Designing an antibody against a CdiA tRNA nuclease domain

Near the end of the target chain, a phenylalanine sits in a strand between an aspartate and a glutamate, an oily ring with an acid on either side. The target is a bacterial tRNA nuclease CdiA C-terminal domain-containing protein, possibly just one domain of it, and the binder is an antibody Fv. Every structure and outcome here is a computer prediction, with nothing measured at the bench.

Target: MAKSKGKILPNGVVLENHEMATVVFLTELGYDIELIPPSRIEGLRSPDIRMLEIAWEIKTPKGSSRWTIENQFRRAVKQSSHLVFDARRLKMPSGKIIREVSKQFYHFKGIKRLMLITKQGDLVDFEK

Starting design: VH: DVQLQESGPGLVKPSQSLSLTCTVTGYSITSGHSWNWIRQFPGNELEWMGYIFTTGFTLYNPSLKSRISITRDTSKNQFFLQLNPVTTEDTATYYCARPAPNTLQLAYWGQGTLVTVSA VL: DIKMTQSPSLMSASPGEKVTMTCSASSSIDDVYWYQQKPRSSPKPWIYLIDMLVSGVPARFSGSGSGTSYSLTISSMEAEDAATYYCQQKYNGRYTFGAGTKLEIK

Co-folded model of the target and the binder:
């Protein structure tokens, strides 16, 4: 049967507005999301959400440079092999974003899956 | 490796329901992507009808909203189109399709099945 | 919603001729996708993200455009290029196709 909106398990986590907007977008598509509390262990970083029983890192950059995209990938691979990349705040044409994200996704072997939210409000699902 | 195949009756009477099945092999419909129905009218115009997303979420073309239902059976790796009621204007070739793994472009299409709506 | 208008609806070209067909959007868009369809076949992806050729598409094809105006060009027509070409855009989950340009060989 058709699925309605996904659910959010907040776990007392407060996200930035643009990160919450990413979570809301995913729940509108039917994903159930658990917010992951920050690690209490000094120096240890935790992924942002659990979705599909996997931990995902969320990146919601703004800016107009391909360096913005590359830097986000370099940081994300240290936190999770699964990335949600929300491009809605980037000041670049959507085609350039998709091309650069694709380049970085296939370059970084440590990233196994990426969900790109485009400026047009669509999801591009990258798999290896 | 991903293959989509439409099936269902080729003739439907006006005011009744059109029901079609898309059978998917080589990829699980719950593993990702949108699973789309597109139709092509006798004049060759293409119309996107709607999709069922990998989560089960559905999105429909507003022009069809009151008449269309897209559902799935994940155990059989199939998704379905229902259009009710139909008129002769619904005569078309019906395709199921899925986007490419790294773009929004519909890359994997079935062969299509002609449905004629006639008394 | 955004309307996609293709022109011409029908055209012919001799082998070796340059072919250009257009796709216009009712408001500005970022992306256009192109499909080739031959009789008794489903549409085939042909060009994505305005100007990127799908693997296996001959180099004589190109795409261009911005804003509301987009084009598919064949630098030198070959008989196998006779087909109907569709443009398409996607916004907020929805696909919108142009009505197609039928290209015939003279």
């Amino acid at each position: 049967m058709a699925k309605s909106k996904g659910k959010i398990l907040p776990n007392g986590v407060v996200l930035e507005n643009h990160e919450m907007a990413t979570v809301v977008f995913l729940t509108e598509l039917g994903y159930d999301i658990e917010l992951i509390p920050p690690s209490r262990i000094e120096g240890l970083r935790s992924p942002d959400i659990r979705m599909l029983e996997i931990a995902w890192e969320i990146k919601t950059p703004k800016g107009s440079s391909r360096w913005t995209i590359e830097n986000q990938f370099r940081r994300a691979v240290k936190q999770s092999s699964h990335l949600v990349f929300d491009a809605r705040r980037l000041k670049m044409p959507s085609g350039k974003i998709i091309r650069e994200v694709s380049k970085q996704f296939y370059h970084f072997k440590g990233i196994k899956r990426l969900m790109l939210i485009t400026k047009q409000g669509d999801l591009v699902d990258f798999e290896k | 490796d991903v293959q989509l195949q439409e099936s269902g009756p080729g003739l439907v009477k006006p005011s009744q329901s059109l029901s079609l099945t898309c059978t998917v092999t080589g990829y699980s419909i719950t593993s990702g992507h949108s699973w789309n129905w597109i139709r092509q009218f006798p004049g060759n115009e293409l119309e996107w009808m709607g999709y069922i997303f990998t989560t089960g979420f559905t999105l429909y073309n507003p022009s069809l909203k009151s008449r269309i239902s897209i559902t799935r059976d994940t155990s059989k790796n199939q998704f379905f189109l229902q259009l009710n009621p139909v008129t002769t204007e619904d005569t078309a070739t019906y395709y199921c399709a899925r986007p490419a793994p790294n773009t929004l472009q519909l890359a994997y299409w079935g062969q299509g099945t002609l449905v004629t709506v006639s008394a | 919603d955004i309307k996609m208008t293709q022109s011409p609806s029908l055209m012919s070209a001799s082998p070796g001729e340059k072919v250009t067909m257009t796709c216009s959007a009712s408001s500005s868009i970022d992306d256009v996708y192109w499909y080739q369809q031959k009789p008794r076949s489903s549409p085939k992806p042909w060009i994505y993200l305005i100007d990127m050729l799908v693997s296996g598409v001959p180099a004589r094809f190109s795409g261009s455009g911005s804003g509301t105006s987009y084009s598919l060009t064949i630098s030198s027509m070959e008989a196998e290029d006779a087909a109907t070409y569709y443009c398409q855009q996607k916004y907020n989950g929805r696909y919108t196709f142009g009505a197609g340009t039928k290209l015939e060989i003279k």

Numbering runs sequentially along each chain. Antibody residues are marked VH or VL, and unmarked residues belong to the target. Each round tests several replacements together against the baseline, the best design so far.

Q: What does VH Thr55Ser + VH Gly56Leu + VL Asp31Glu do?

A: It ranks far worse. In CDR-H2, serine keeps threonine's hydrogen bond to the Leu29 backbone but, lacking the methyl group, stops nestling against Leu29 and Tyr31. VH Phe53 also loses Leu29, while the new leucine reaches Ala2 and Lys3. In CDR-L1, glutamate trades a bond to the Gly95 backbone for one to Ser94. Looser packing around Leu29 may be the cost.

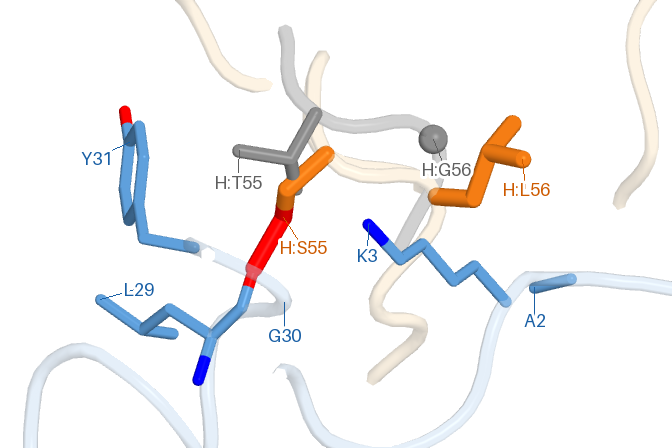
VH Thr55Ser + VH Gly56Leu near target Lys3, Leu29 and Tyr31, with old side chains gray, new ones orange and target residues blue. Here and below, any dashes link polar atoms that lie close in one sampled model; the description keeps to bonds found in a majority of the models.

Q: How does VH Tyr27Leu + VH His33Tyr + VH Pro101Asp fare?

A: Much worse, with no reliable binding arrangement predicted. Leucine cannot make the hydrogen bond that VH Tyr27, in CDR-H1, offers Glu127. The other two positions originally graze Asp125 and Glu127, so an aspartate at VH 101 in CDR-H3 could face repulsion.

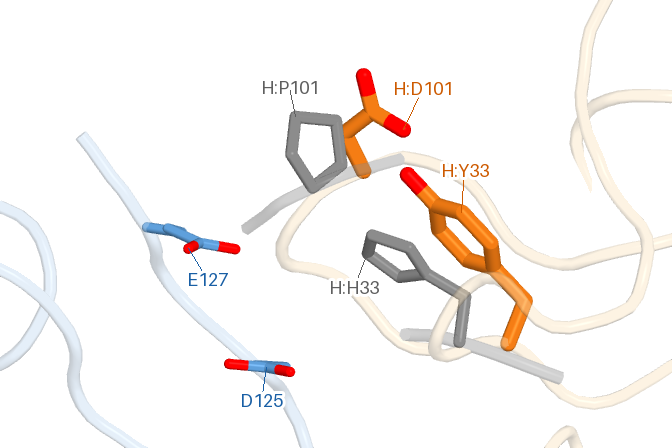
VH Pro101Asp + VH His33Tyr with target Asp125 and Glu127.

Q: What about VH Tyr51Phe + VL Asp30Glu + VL Tyr91Arg?

A: The ranking holds about level. VH 51 gives up only a faint contact with Leu29. Glutamate at VL 30 stays against Ser94 and Gln120 without aspartate's hydrogen bond to Gln120, which VL Asp31 now supplies. In CDR-L3, arginine only brushes Gln120, where tyrosine rested, suggesting the ring is dispensable.

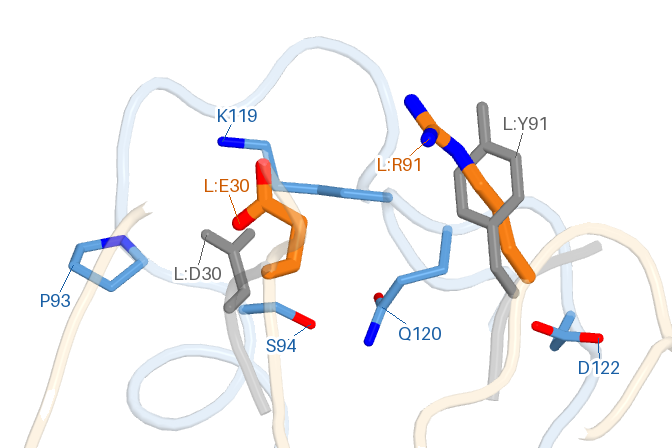
VL Asp30Glu + VL Tyr91Arg near target Ser94, Gln120 and Asp122.

Q: Where does VH Tyr27Leu + VH Phe53Val + VL Leu49Asn land?

A: Far below the baseline, and the complex cannot be modelled with confidence. The Glu127 bond donor is removed again, the ring covering Leu29, Tyr31 and Leu123 shrinks, and the CDR-L2 leucine against Ile98 turns polar. Any of these could contribute.

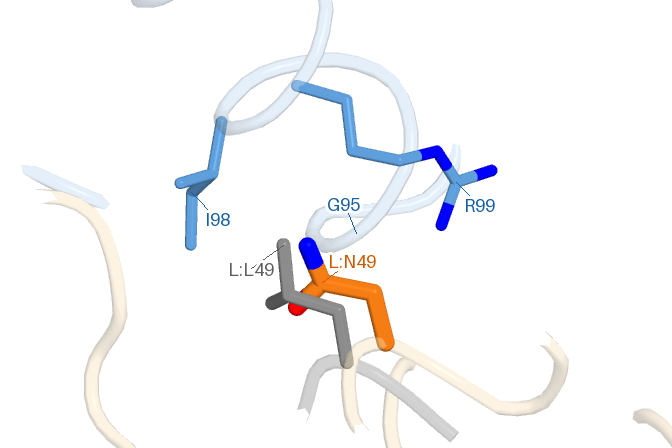
VL Leu49Asn near target Gly95, Ile98 and Arg99.

Q: What comes of VH Tyr27Val + VL Asp51Gln + VL Tyr91Glu?

A: It is expected to reduce affinity sharply. Valine loses the bond to Glu127, and nearby VH Ser31 loses its backbone bond to Arg113. Neutral glutamine gives up the CDR-L2 salt bridge to Arg99, and glutamate scarcely reaches Gln120. Shedding polar links on both chains plausibly explains the drop.

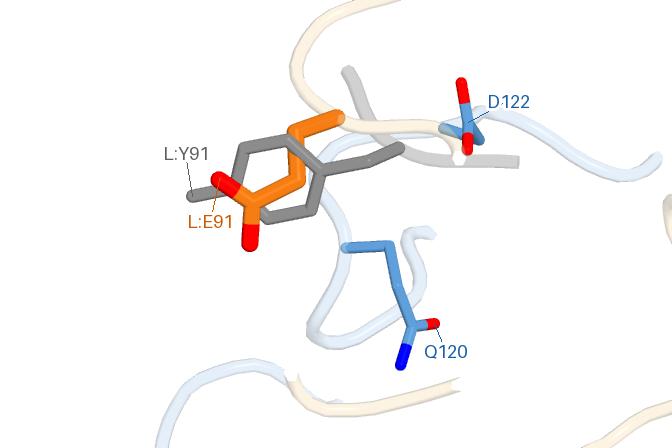
VL Tyr91Glu with target Gln120 and Asp122.

Q: How does VH Phe53Leu + VL Asp30Lys + VL Tyr91Leu compare?

A: It ranks about the same. Leucine at VH 53 keeps Leu29 but releases Tyr31 and Leu123, and both VL positions largely withdraw from the target. Meanwhile VH His33 settles against Asp125 with a backbone hydrogen bond, and VH Thr54 meets Tyr31. These gains may offset the losses.

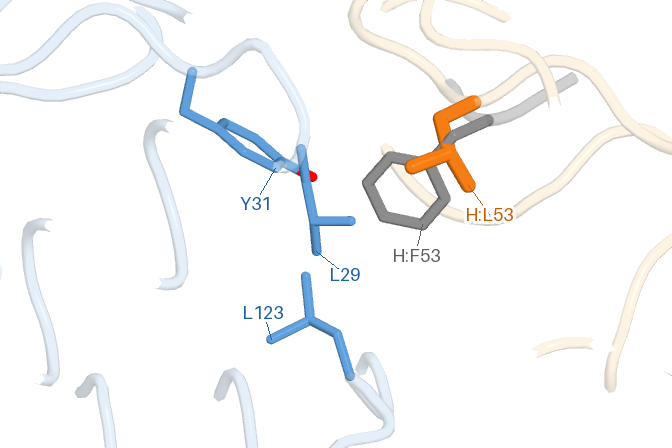
VH Phe53Leu beside target Leu29, Tyr31 and Leu123.

Q: What happens with VH Phe57His + VH Pro101Phe + VL Met52Asp?

A: The design ranks worse, although each new side chain finds a partner. Histidine keeps Leu29 and adds a bond to the Glu28 backbone, phenylalanine reaches Val124 and Phe126, and aspartate turns a packing contact with Arg99 into a salt bridge. The damage may lie elsewhere, since VH Tyr27 loses Glu127, VH Ser31 loses Arg113, and VL Leu49 moves from Ile98 to Gly95.

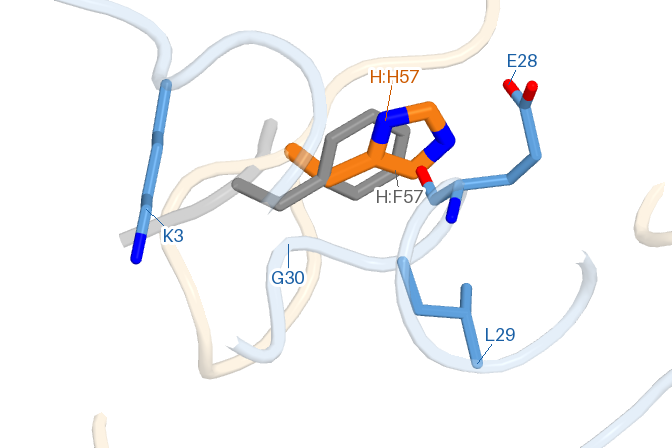
VH Phe57His near target Glu28 and Leu29.

Q: And VH Pro101Asp + VH Leu104Arg + VL Tyr91Leu?

A: This ranks far worse and yields no trustworthy complex. The VL replacement appeared earlier without a net cost, so suspicion falls on CDR-H3. Aspartate again enters near the acidic strand, and a long, charged arginine replaces the leucine lying against Asp122 and Val124.

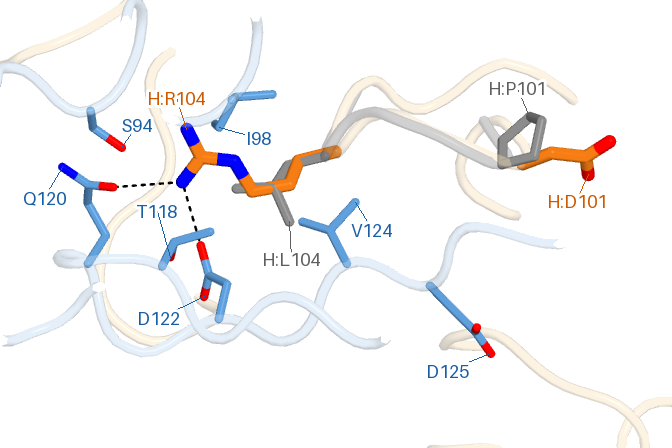
VH Leu104Arg + VH Pro101Asp near target Asp122, Val124 and Asp125.

Q: What does VH Pro101Val + VH Asn102Gly + VH Leu104Asp do?

A: It is expected to enhance affinity and becomes the baseline. Valine presses against Phe126 and Glu127, which proline only grazed. Glycine gives up asparagine's contact with Phe126 but bonds to Asp125, backbone to backbone, and VH His33 gains a bond to Glu127. This closer fit along the strand apparently outweighs two drawbacks: the new aspartate sits near the like-charged Asp122, and VL Lys90 loses its salt bridge to that residue.

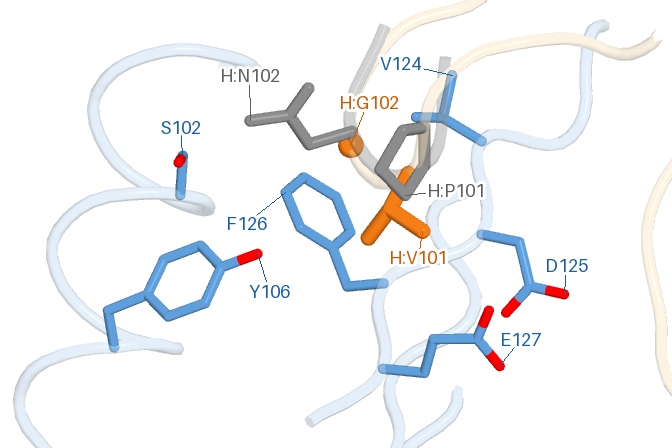
VH Asn102Gly + VH Pro101Val beside target Asp125, Phe126 and Glu127.

Q: How does VH His33Tyr + VH Phe53Ile + VL Asn92Lys fare?

A: It ranks better, and all three replacements join the baseline. Like histidine, tyrosine hydrogen-bonds to Glu127, but it also lies against Asp125 and Glu127 and bonds to Asp125 through its backbone. Isoleucine retains only Leu29, and lysine preserves asparagine's backbone bonds to Gln120 and Asp122. Tyrosine is the likeliest contributor, so its earlier poor showing may reflect the replacements that came with it.

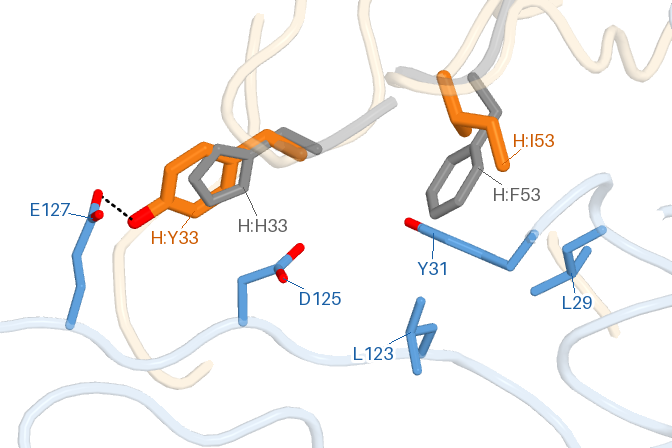
VH His33Tyr + VH Phe53Ile with target Leu29, Tyr31, Asp125 and Glu127.

Q: What about VH Ser31His + VH Tyr33Arg + VL Leu49Arg?

A: The ranking falls steeply, and no dependable placement emerges. Arginine might seem suited to Asp125 and Glu127, but it removes the ring that fits against them. The other arginine puts a charge where leucine meets the oily Ile98, and histidine adds bulk where serine's backbone bonds to Arg113. Their effects cannot be separated.

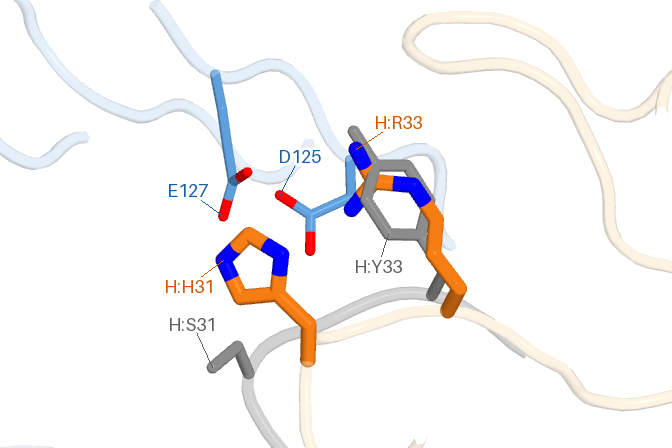
VH Tyr33Arg + VH Ser31His with target Asp125 and Glu127.

Q: Where does VH Tyr27Asp + VH Gly32Ser + VH Val101Leu land?

A: It ranks far worse. Serine adds hydrogen bonds to Arg113 and Asp125, which glycine only skirted. However, aspartate loses tyrosine's hold on Glu127, leucine leaves Phe126, and the backbone bonds from VH Ser31 and VH Tyr33 disappear. The new bonds seem poor compensation for a loosened grip on the strand.

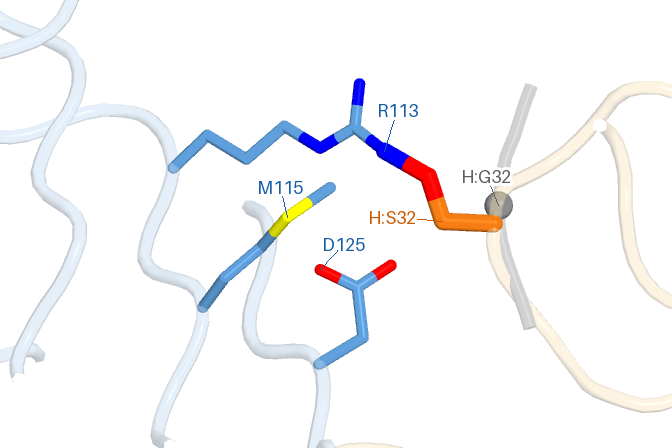
VH Gly32Ser near target Arg113, Met115 and Asp125.

Q: What comes of VH Thr55Asp + VL Asp31Thr + VL Met52Trp?

A: A large reduction in affinity is predicted, and the antibody shifts on the target. Aspartate abandons threonine's contacts with Leu29, Gly30 and Tyr31 and ends up against Leu52. The new VL threonine meets Ile98, and tryptophan rests on Arg99 as methionine did. As in the first round, VH 55 and VL 31 change together, so either could matter.

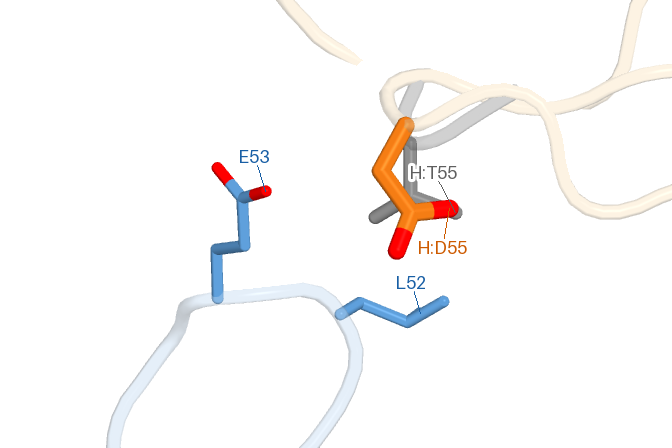
VH Thr55Asp near target Leu52 and Glu53, with the old binder laid onto the new pose.

Q: How does VH Thr54Glu + VH Thr103His + VL Asp30Glu compare?

A: It ranks better and is carried forward. Where threonine only brushed Tyr31, glutamate at VH 54 hydrogen-bonds to it, touches Leu52 and forms a salt bridge with Arg113, though it lies near Asp125 and VH Ser31 loses its Arg113 bond. Glutamate at VL 30 reaches Lys119 and the Ser94 backbone, while histidine makes only light contact. The added salt bridges may explain the gain, although VL Asp30Glu formed none in its earlier, level round.

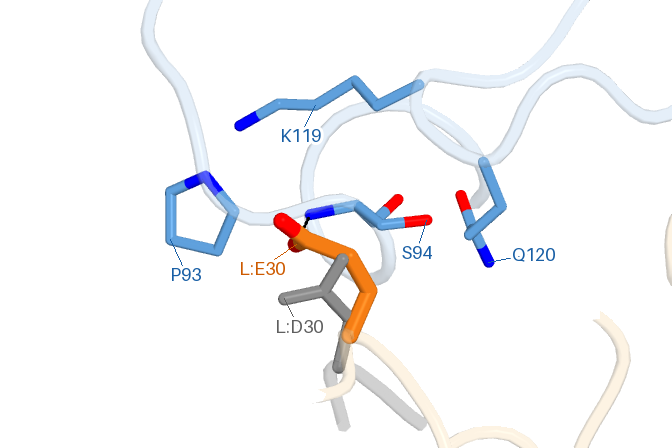
VL Asp30Glu beside target Ser94, Lys119 and Gln120.

Q: What happens with VH Gly102Ala + VL Asp51Gln + VL Tyr91Asn?

A: It is expected to reduce affinity. Alanine keeps the backbone bond to Asp125 and adds contact with Phe126. Glutamine is as marginal at Arg99 as aspartate has become, and asparagine only skims Gln120, where tyrosine rested. These contacts do not clearly explain the decline.

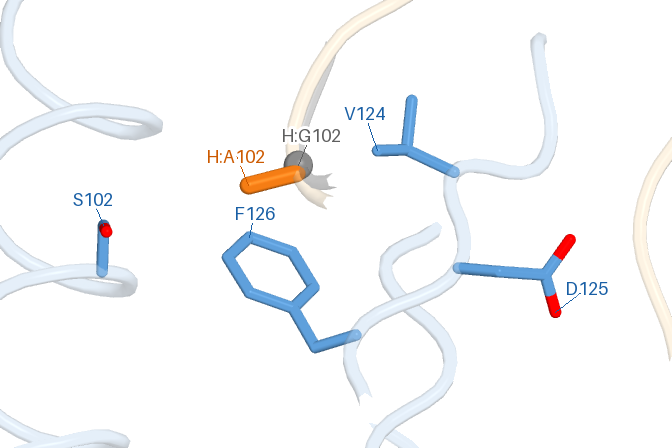
VH Gly102Ala near target Val124, Asp125 and Phe126.

Q: And VH Tyr27Phe + VH Phe57Trp + VH Gly102Tyr?

A: The design ranks worse. Without a hydroxyl, phenylalanine cannot bond to Glu127. Tryptophan keeps Leu29 and trades Lys3 for a bond to the Glu28 backbone. Tyrosine at VH 102 reaches Ser102 and Phe126 but forfeits the backbone bond to Asp125, while VH Tyr33 loses its Glu127 bond and VH Val101 loses Phe126. The bulky ring may be prying the loop off the strand.

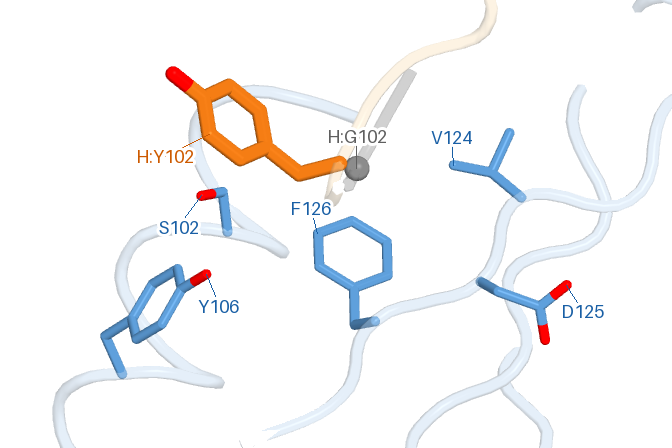
VH Gly102Tyr near target Ser102, Asp125 and Phe126.

Q: What does VH Tyr60Ile + VH Ala100Thr + VL Asp51Glu do?

A: Predicted affinity is essentially unchanged, and the baseline stays. VH 60 has no lasting target contact either way, and VH 100 loses a faint one with Asp125. The longer glutamate restores a salt bridge to Arg99, and VL Asp31 bonds to Gln120, yet neither shows up as a net gain.

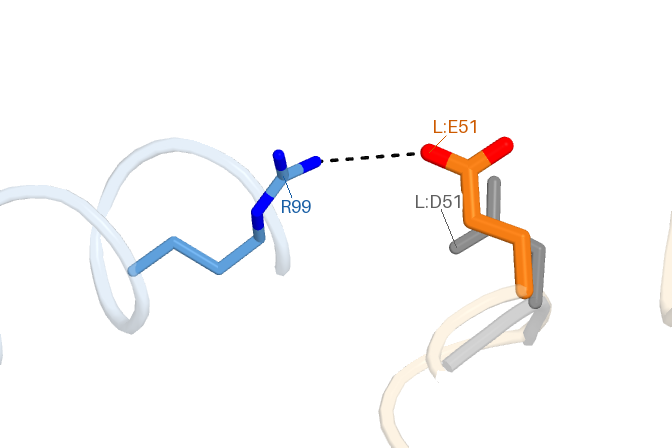
VL Asp51Glu with target Arg99.

The best design carries VH His33Tyr + VH Phe53Ile + VH Thr54Glu + VH Pro101Val + VH Asn102Gly + VH Thr103His + VH Leu104Asp + VL Asp30Glu + VL Asn92Lys. It ranks far better than the start, and its interface is predicted with confidence.

Final design: VH: DVQLQESGPGLVKPSQSLSLTCTVTGYSITSGYSWNWIRQFPGNELEWMGYIIETGFTLYNPSLKSRISITRDTSKNQFFLQLNPVTTEDTATYYCARPAVGHDQLAYWGQGTLVTVSA VL: DIKMTQSPSLMSASPGEKVTMTCSASSSIEDVYWYQQKPRSSPKPWIYLIDMLVSGVPARFSGSGSGTSYSLTISSMEAEDAATYYCQQKYKGRYTFGAGTKLEIK

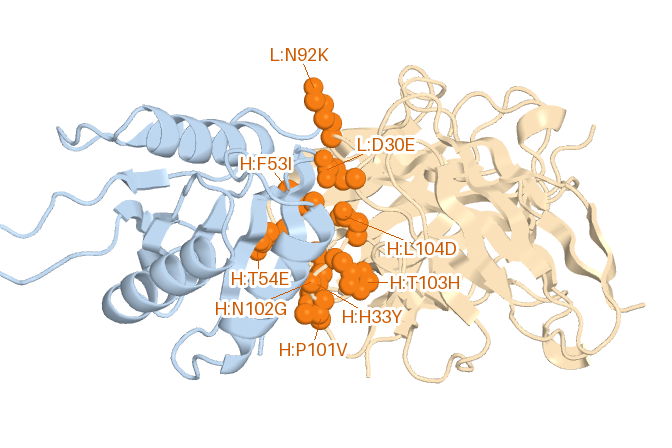
The whole final complex, with the target pale blue, the binder pale orange and side chains that differ from the start as orange spheres.

No replacement is tested alone, so the lessons are inferences. The predictions favor a close grip on the strand from Asp125 to Glu127: tyrosines at VH 27 and VH 33 bonding to Glu127, a compact valine at VH 101 against Phe126, and glycine at VH 102 pairing with the Asp125 backbone. Around Leu29, they favor a sizeable hydrophobic side chain at VH 53, threonine at VH 55 and phenylalanine at VH 57. Glutamates at VH 54 and VL 30 suit Arg113 and Lys119, leucine at VL 49 suits Ile98, and the backbone of VL 92 and VL 93 holds Gln120 and Asp122.

The predictions argue against replacing VH Tyr27, placing aspartate at VH 101, enlarging VH Gly102 or making VL 49 polar, since every design that does so ranks worse. They also discourage adding a new contact at the expense of the existing hold on Asp125, Phe126 and Glu127.